A phenylalanine flanked by basic residues, on a loop near the C terminus, was the most distinctive feature of this site. The target was a nucleotidyltransferase domain-containing protein from the Bacteroidota/Chlorobiota group, and the binder was a 126-residue nanobody. Every structure and binding outcome here was computed, and none was measured.

The target sequence: MYGLKSLEMKQIISVLEDFLEVEEAVIFGSRAMGNYRRSSDVDIALKGRLVNGEVTARVGAALNGLPGKPFRFDVVCYSELDNPVLIEHIGRVGQVLYRKRFAGFRLDPDSDYIR

The starting nanobody: QVQLQESGGGLVQAGGSLRLSCAASGNIFSILPMGWYRQAPGKERELVASILSTGRTDYADSVKGRFTISRDNAKNTVYLQMNSLKPEDTAVYYCAALAAKTPTGLRSRDSAEIYWGQGTQVTVSS

The two are predicted to dock like this:
Amino acid sequence: MYGLKSLEMKQIISVLEDFLEVEEAVIFGSRAMGNYRRSSDVDIALKGRLVNGEVTARVGAALNGLPGKPFRFDVVCYSELDNPVLIEHIGRVGQVLYRKRFAGFRLDPDSDYIR
Amino acid sequence: QVQLQESGGGLVQAGGSLRLSCAASGNIFSILPMGWYRQAPGKERELVASILSTGRTDYADSVKGRFTISRDNAKNTVYLQMNSLKPEDTAVYYCAALAAKTPTGLRSRDSAEIYWGQGTQVTVSS
Repeated sequence: MYGLKSLEMKQIISVLEDFLEVEEAVIFGSRAMGNYRRSSDVDIALKGRLVNGEVTARVGAALNGLPGKPFRFDVVCYSELDNPVLIEHIGRVGQVLYRKRFAGFRLDPDSDYIR
Repeated sequence: QVQLQESGGGLVQAGGSLRLSCAASGNIFSILPMGWYRQAPGKERELVASILSTGRTDYADSVKGRFTISRDNAKNTVYLQMNSLKPEDTAVYYCAALAAKTPTGLRSRDSAEIYWGQGTQVTVSS
């Protein structure tokens, strides 16, 4: 999917899950369009009311800290974008690769996480 | 810390409509997803609808096209418009909110909690 191995996708999702500010992550660029190479950048836009430049930089650092990949992550804060060509591109070709869900959070102190 | 108050439940005939509201109060600094769960007698609590702070919605298949979730972020309130109600929609409906415990440093699932309302009964008669 998007030219990423199953393990790479799981690692990306695991990183994104650790940032509660990140409510959605949208893949765009060549990997969303299907015209990528193995070494193409992975372009990701972050969405959420608490996402800002600092959160975005920390997510980018965490993703680019993942070992053993021939590509880099380009992570942007969607709400801070001011390039209308880029905004239109993301809207047209962007695909949601991650959405925050209730699953895995505690229902109460003595119960399992929500399934 | 966060308190949720549901309203709008009641008794309605099949084919009717109800609108549920849920207002959040207390330590509401970082409410993120909000949603509605329901639980019928003898059944597990199930997700009905959820809405992100971005406006993105998600629905259980059993309610798609009949129910609409919306939110007012300024009021920290979520709504569930329920149309074309069926007897199988009969349940206690619970408001849920995922809220961050702190405004910064959200690096783990332990940084947030799910908060629940007391529930409001919806009964759909044949």

That phenylalanine, Phe102, lay against the nanobody's Pro33, Tyr37, Ala96, Leu98 and Ile114. CDR2 ran along the target's acidic Glu23 and Glu24, Leu32 of CDR1 covered target Leu20 and Leu50, and CDR3 reached across to target Glu17 and Asp18. Each mutant was compared with the parent sequence, meaning the best design at that point.

With L52Y, predicted binding weakened sharply. Leu52 in CDR2 had rested against target Glu23 and Glu24, and the tyrosine mutant could not be placed reliably on the target. The larger ring probably did not fit against that strand.

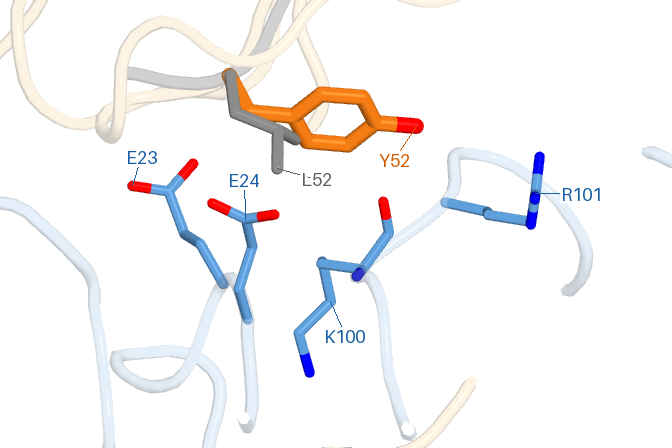
L52Y laid onto the parent's pose near target Glu23, Glu24, Lys100 and Arg101, with the old side chain gray, the new one orange and target residues blue. The close-ups each come from a single predicted structure, whose polar contacts are dashed; the text follows the consensus of the predictions, so the two can differ.

What R56N+L106N+A112M did was reduce predicted binding. In CDR2, Arg56 had formed a salt bridge with target Glu24, while in CDR3 Ala112 had touched target Leu20 and Leu106 had only grazed the surface. No dependable complex emerged, and the effects of the three mutations could not be separated.

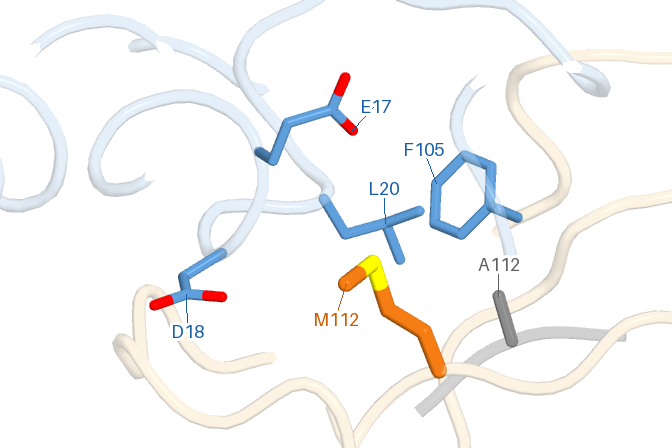
A112M beside target Glu17, Asp18, Leu20 and Phe105.

Relative to the parent sequence, A112Y made the nanobody a poorer predicted binder. A methyl group against target Leu20 became a whole phenolic side chain, and the binding geometry became uncertain. This suggested limited room at that point in CDR3.

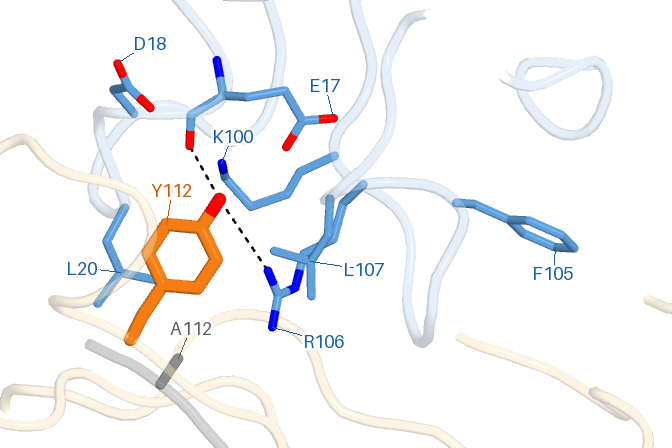
A112Y with nearby target residues, including Leu20, Lys100 and Phe105.

With I31L+L32M+G105A, modelled binding weakened, and no convincing pose was found. Leu32 had sat against target Leu20, Glu23 and Leu50, whereas the nanobody's Ile31 and Gly105 had merely brushed target Arg49 and Arg58, respectively. Losing the leucine was the likeliest cause, though it was not tested alone.

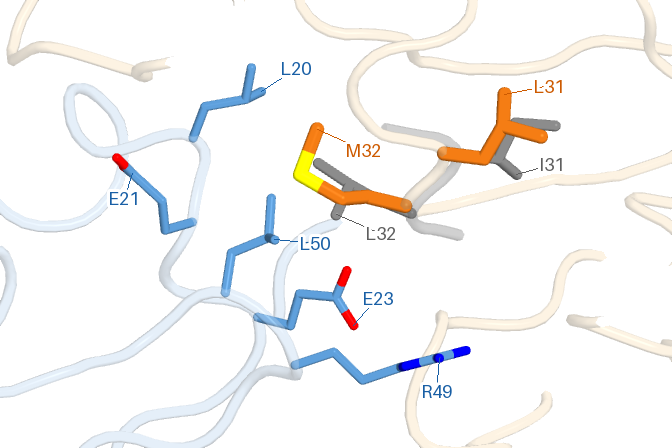
L32M and I31L near target Leu20, Glu23, Arg49 and Leu50.

The effect of L98M was a large drop in predicted binding. Leu98 in CDR3 had nestled among target Lys100, Phe102 and Phe105, and methionine gave no trustworthy complex. Since both residues are hydrophobic and similar in size, leucine's branched shape may have been what mattered.

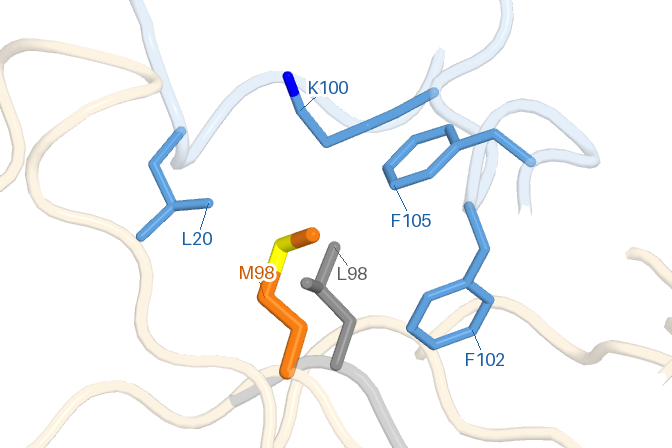
L98M among target Leu20, Lys100, Phe102 and Phe105.

Compared with the parent sequence, S108I gave a poorer binder in the prediction. Ser108 in CDR3 had made a main-chain hydrogen bond to the backbone of target Asp18. Isoleucine could make the same bond in principle, so that contact did not explain the loss, and the mutant offered no reliable structure to inspect.

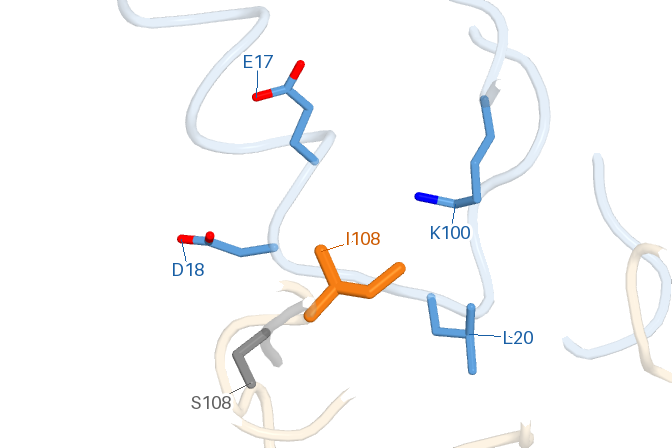
S108I near target Glu17, Asp18, Leu20 and Lys100.

With R56Y+T104Y+S111N, predicted binding improved. Arg56 had paired with target Glu24 but also sat close to the like charge of target Arg99. Tyrosine gave up the salt bridge and stayed against Arg99, plausibly relieving repulsion. In CDR3, Tyr104 made no steady contact and Asn111 only skimmed target Leu20, like their predecessors. Elsewhere, the backbone of nanobody Ile31 gained a hydrogen bond to target Arg49, and nanobody Thr54 settled against target Glu24. No mutation was isolated, and all three entered the parent sequence.

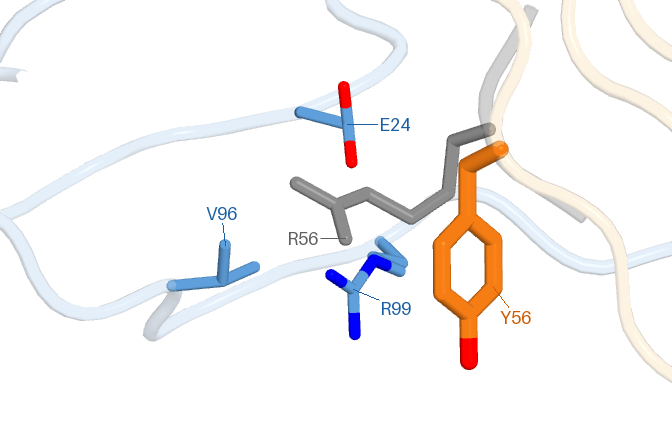
R56Y beside target Glu24, Val96 and Arg99.

What S53R+L98Y+L106V did was cut predicted binding severely, leaving no credible pose. Ser53 in CDR2 had hydrogen-bonded to target Glu23 and the backbone of target Arg49, and Leu98 had fitted against the target's Phe102 loop. Larger residues could have crowded either spot, whereas nanobody Leu106 had no steady contact to lose.

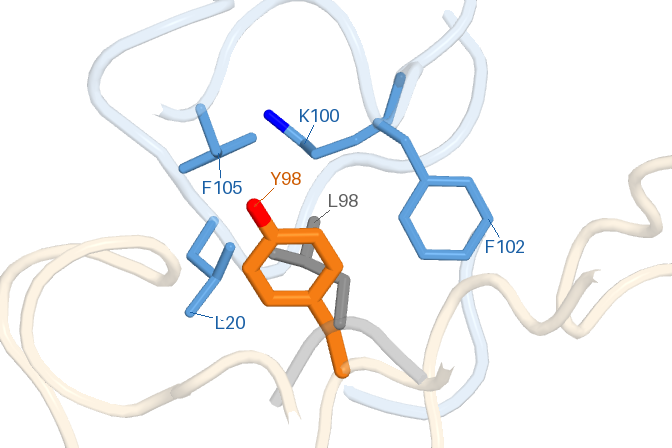
L98Y laid onto the parent's pose, with target Leu20, Lys100, Phe102 and Phe105.

Against the parent sequence, L52Y+R109K+N111D made a much poorer predicted binder, with no settled docking arrangement. Arg109 in CDR3 had formed a salt bridge with target Glu17 and leaned on target Phe105, while nanobody Asn111 had been peripheral. L52Y had already been very damaging alone, so little could be concluded about its companions.

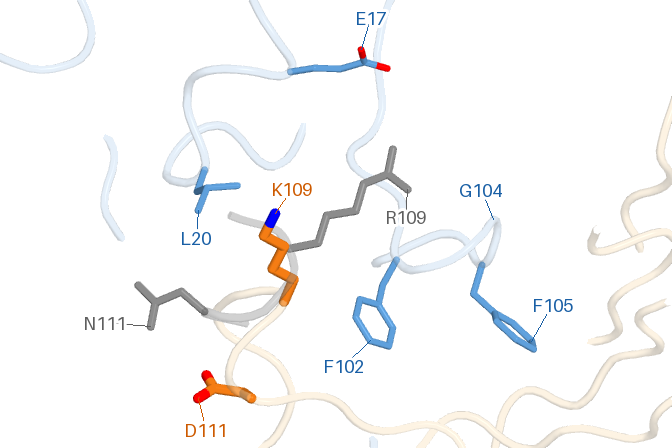
R109K and N111D near target Glu17, Leu20, Phe102 and Phe105.

With F29L+T54R+L98E, computed binding weakened greatly, and the nanobody shifted. Its Glu98 formed a salt bridge with target Lys100 but lacked leucine's contact with Phe102. In CDR2, Arg54 traded threonine's hydrogen bond to target Glu24 for a backbone bond to Glu23 and put positive charge beside target Lys47. Position 29 in CDR1 lost only faint contacts. The new salt bridge evidently did not offset the combined losses.

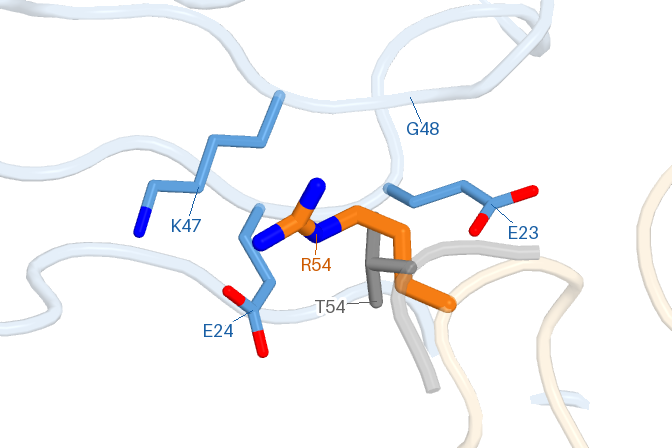
T54R beside target Glu23, Glu24, Lys47 and Gly48.

The result of L32W+A97D+I114V was a steep fall in predicted binding. Nanobody Leu32 had fitted against target Leu20, Glu23 and Leu50, while in CDR3 Ile114 had contacted Phe102 and Ala97 had just reached it. Added bulk, a poorly solvated charge and lost packing were all possible causes, with no reliable model to distinguish them.

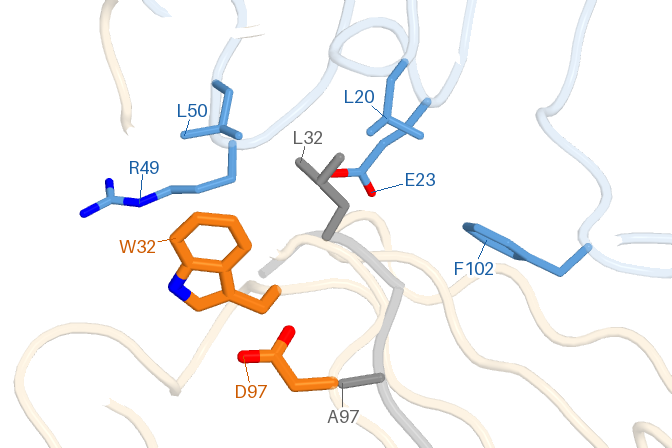
L32W and A97D with target Leu20, Glu23, Leu50 and Phe102.

Relative to the parent sequence, S30H+S53Q+T54R was predicted to be a far poorer binder, and its placement was uncertain. Ser30 in CDR1 had hardly met the target, but Ser53 and Thr54 had hydrogen-bonded to target Glu23 and Glu24. Longer side chains probably could not reproduce those close hydroxyl interactions.

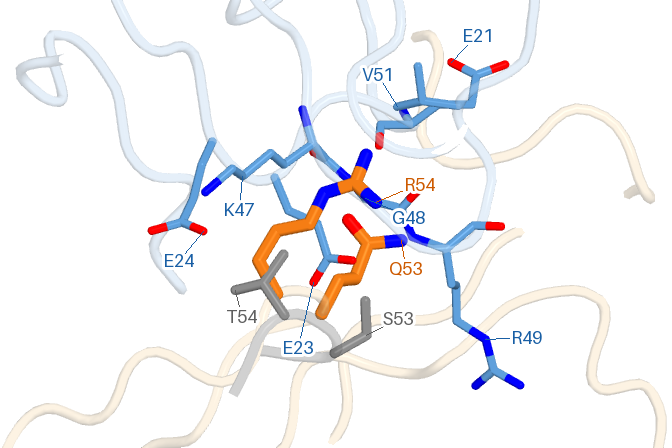
T54R and S53Q laid onto the parent's pose, near target Glu23, Glu24, Lys47 and Arg49.

With L52N, expected binding weakened drastically. Asparagine scarcely reached target Glu23 and Glu24, where leucine had packed, and nanobody Leu98 lost its contact with target Lys100. Taken with the tyrosine result, this implied that position 52 needed a medium-sized aliphatic group despite its acidic neighbours, whose methylene groups can offer a nonpolar surface.

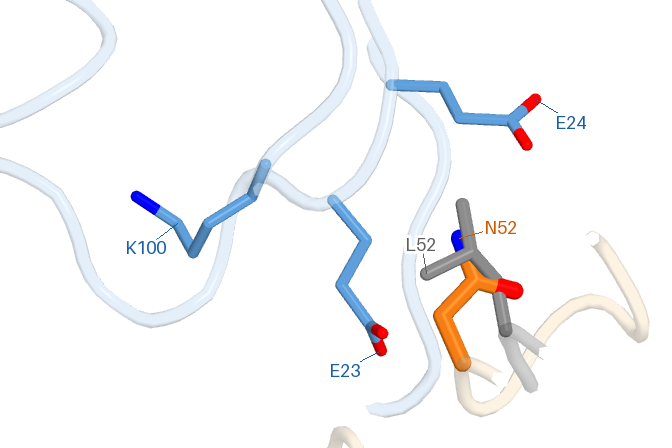
L52N beside target Glu23, Glu24 and Lys100.

What P33I did was boost predicted binding. In the parent sequence, this CDR1 proline had touched only Phe102, whereas isoleucine lay along target Lys100, Arg101 and Phe102. The backbone of nanobody Ile28 also gained a hydrogen bond to target Arg49, although Leu98 lost touch with target Lys100. Broader packing along the target loop was the likely benefit, and the mutation was kept.

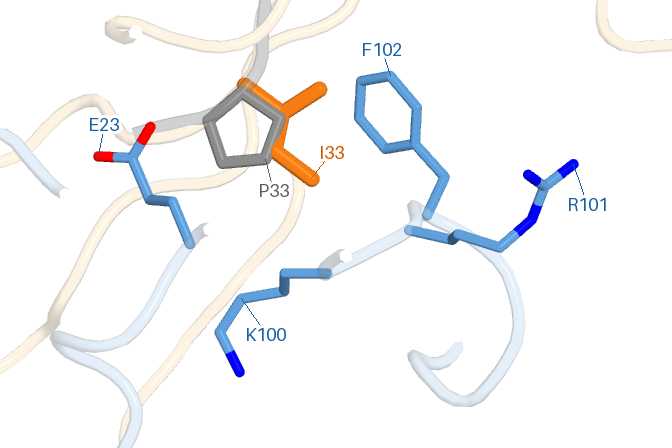
P33I with target Glu23, Lys100, Arg101 and Phe102.

Compared with this new parent sequence, A112M made a poorer predicted binder. Methionine contacted target Leu20 and Phe105 just as alanine had, and nanobody Leu32 even gained a contact with target Lys100. The contacts did not explain the decline, but crowding would fit both this mutant and A112Y.

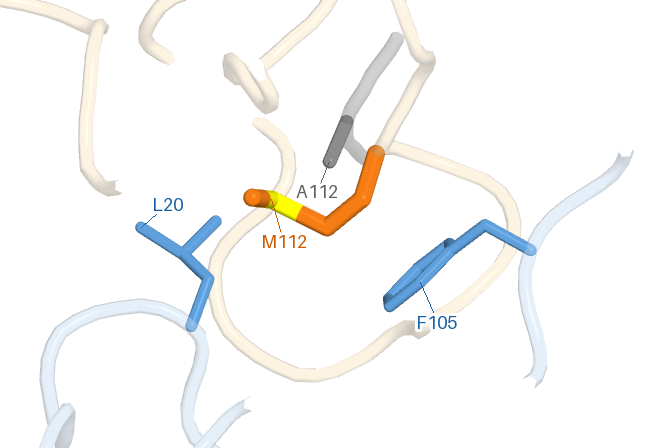
A112M beside target Leu20 and Phe105.

With S50H+L52H+R107Y, modelled binding fell a long way, and no well-defined complex remained. In CDR2, Ser50 had lain against Phe102 and Leu52 against the target's glutamate pair, while Arg107 in CDR3 had only grazed target Asp18. Given the earlier results at position 52, its histidine was a reasonable suspect.

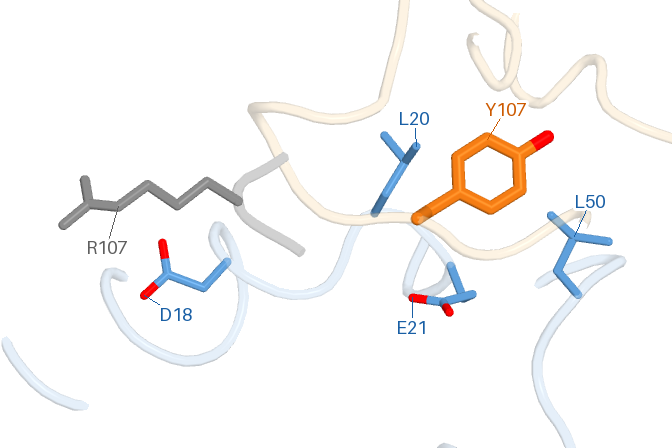
R107Y laid onto the parent's pose, near target Asp18, Leu20, Glu21 and Leu50.

The effect of I28T+R107F+A112G was to raise predicted binding. Where arginine had been marginal, the nanobody's Phe107 lay against target Leu20, Glu21 and Leu50, and its backbone hydrogen-bonded to Leu20 and Glu21. Nanobody Arg109 gained a main-chain bond to target Asp18, and Leu98 regained target Lys100. Gly112 eased away from target Leu20 and Phe105, and Thr28 in CDR1 lost the bond to target Arg49. Glycine may have let CDR3 seat the ring on the leucines, but the mutations were only tested together, and all were kept.

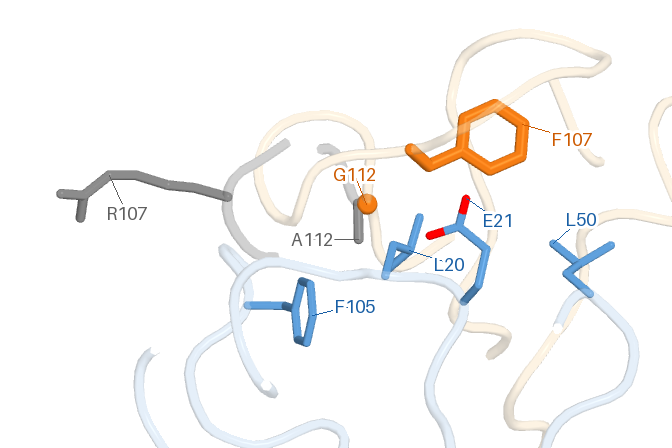
R107F and A112G with target Leu20, Glu21, Leu50 and Phe105, the old binder laid onto the new pose.

Relative to the parent sequence, I33R made the nanobody a far poorer predicted binder. Ile33 had lined target Lys100, Arg101 and Phe102, and arginine yielded no believable pose. A long cationic side chain presumably disturbed that packing and was repelled by the basic residues.

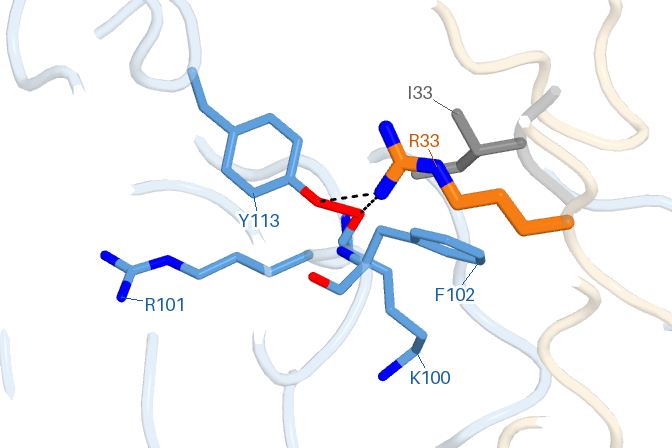
I33R near target Lys100, Arg101, Phe102 and Tyr113.

The best design overall carried I28T+P33I+R56Y+T104Y+R107F+S111N+A112G. It was predicted to bind far better than the starting nanobody, with a confidently modelled interface.

Its sequence: QVQLQESGGGLVQAGGSLRLSCAASGNTFSILIMGWYRQAPGKERELVASILSTGYTDYADSVKGRFTISRDNAKNTVYLQMNSLKPEDTAVYYCAALAAKTPYGLFSRDNGEIYWGQGTQVTVSS

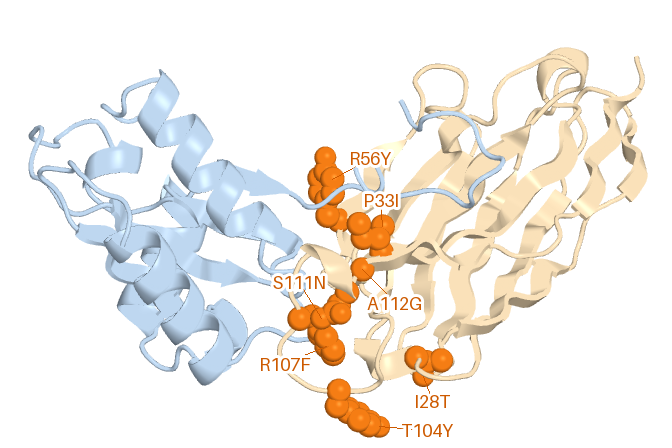
The whole final complex, with the target pale blue, the binder pale orange and side chains that differ from the start as orange spheres.

The predictions favored a largely hydrophobic cradle for target Phe102, built from the nanobody's Ile33, Tyr37, Leu47, Ser50, Ala96, Leu98 and Ile114. Branched aliphatic residues did best at positions 33 and 98, where isoleucine beat proline and methionine could not replace leucine. Against target Glu23 and Glu24, they favored leucine at 52 and short hydroxyl side chains at 53 and 54, with tyrosine at 56 facing target Arg99. The target's Leu20 and Leu50 were best covered by nanobody Leu32 and Phe107, with a very small residue at 112 and Arg109 reaching target Glu17 and Asp18. The preferences at 32, 53, 54, 56, 107 and 109 rested on contacts and combined mutations, so they were less certain.

The nanobody changes to avoid, by these predictions, were an aromatic or polar residue at 52, arginine at 33, any of the tested replacements for Leu98, isoleucine at 108 and bulk at 112. Although the site was rich in charged residues, the modelled gains came with well-fitted neutral side chains and backbone hydrogen bonds.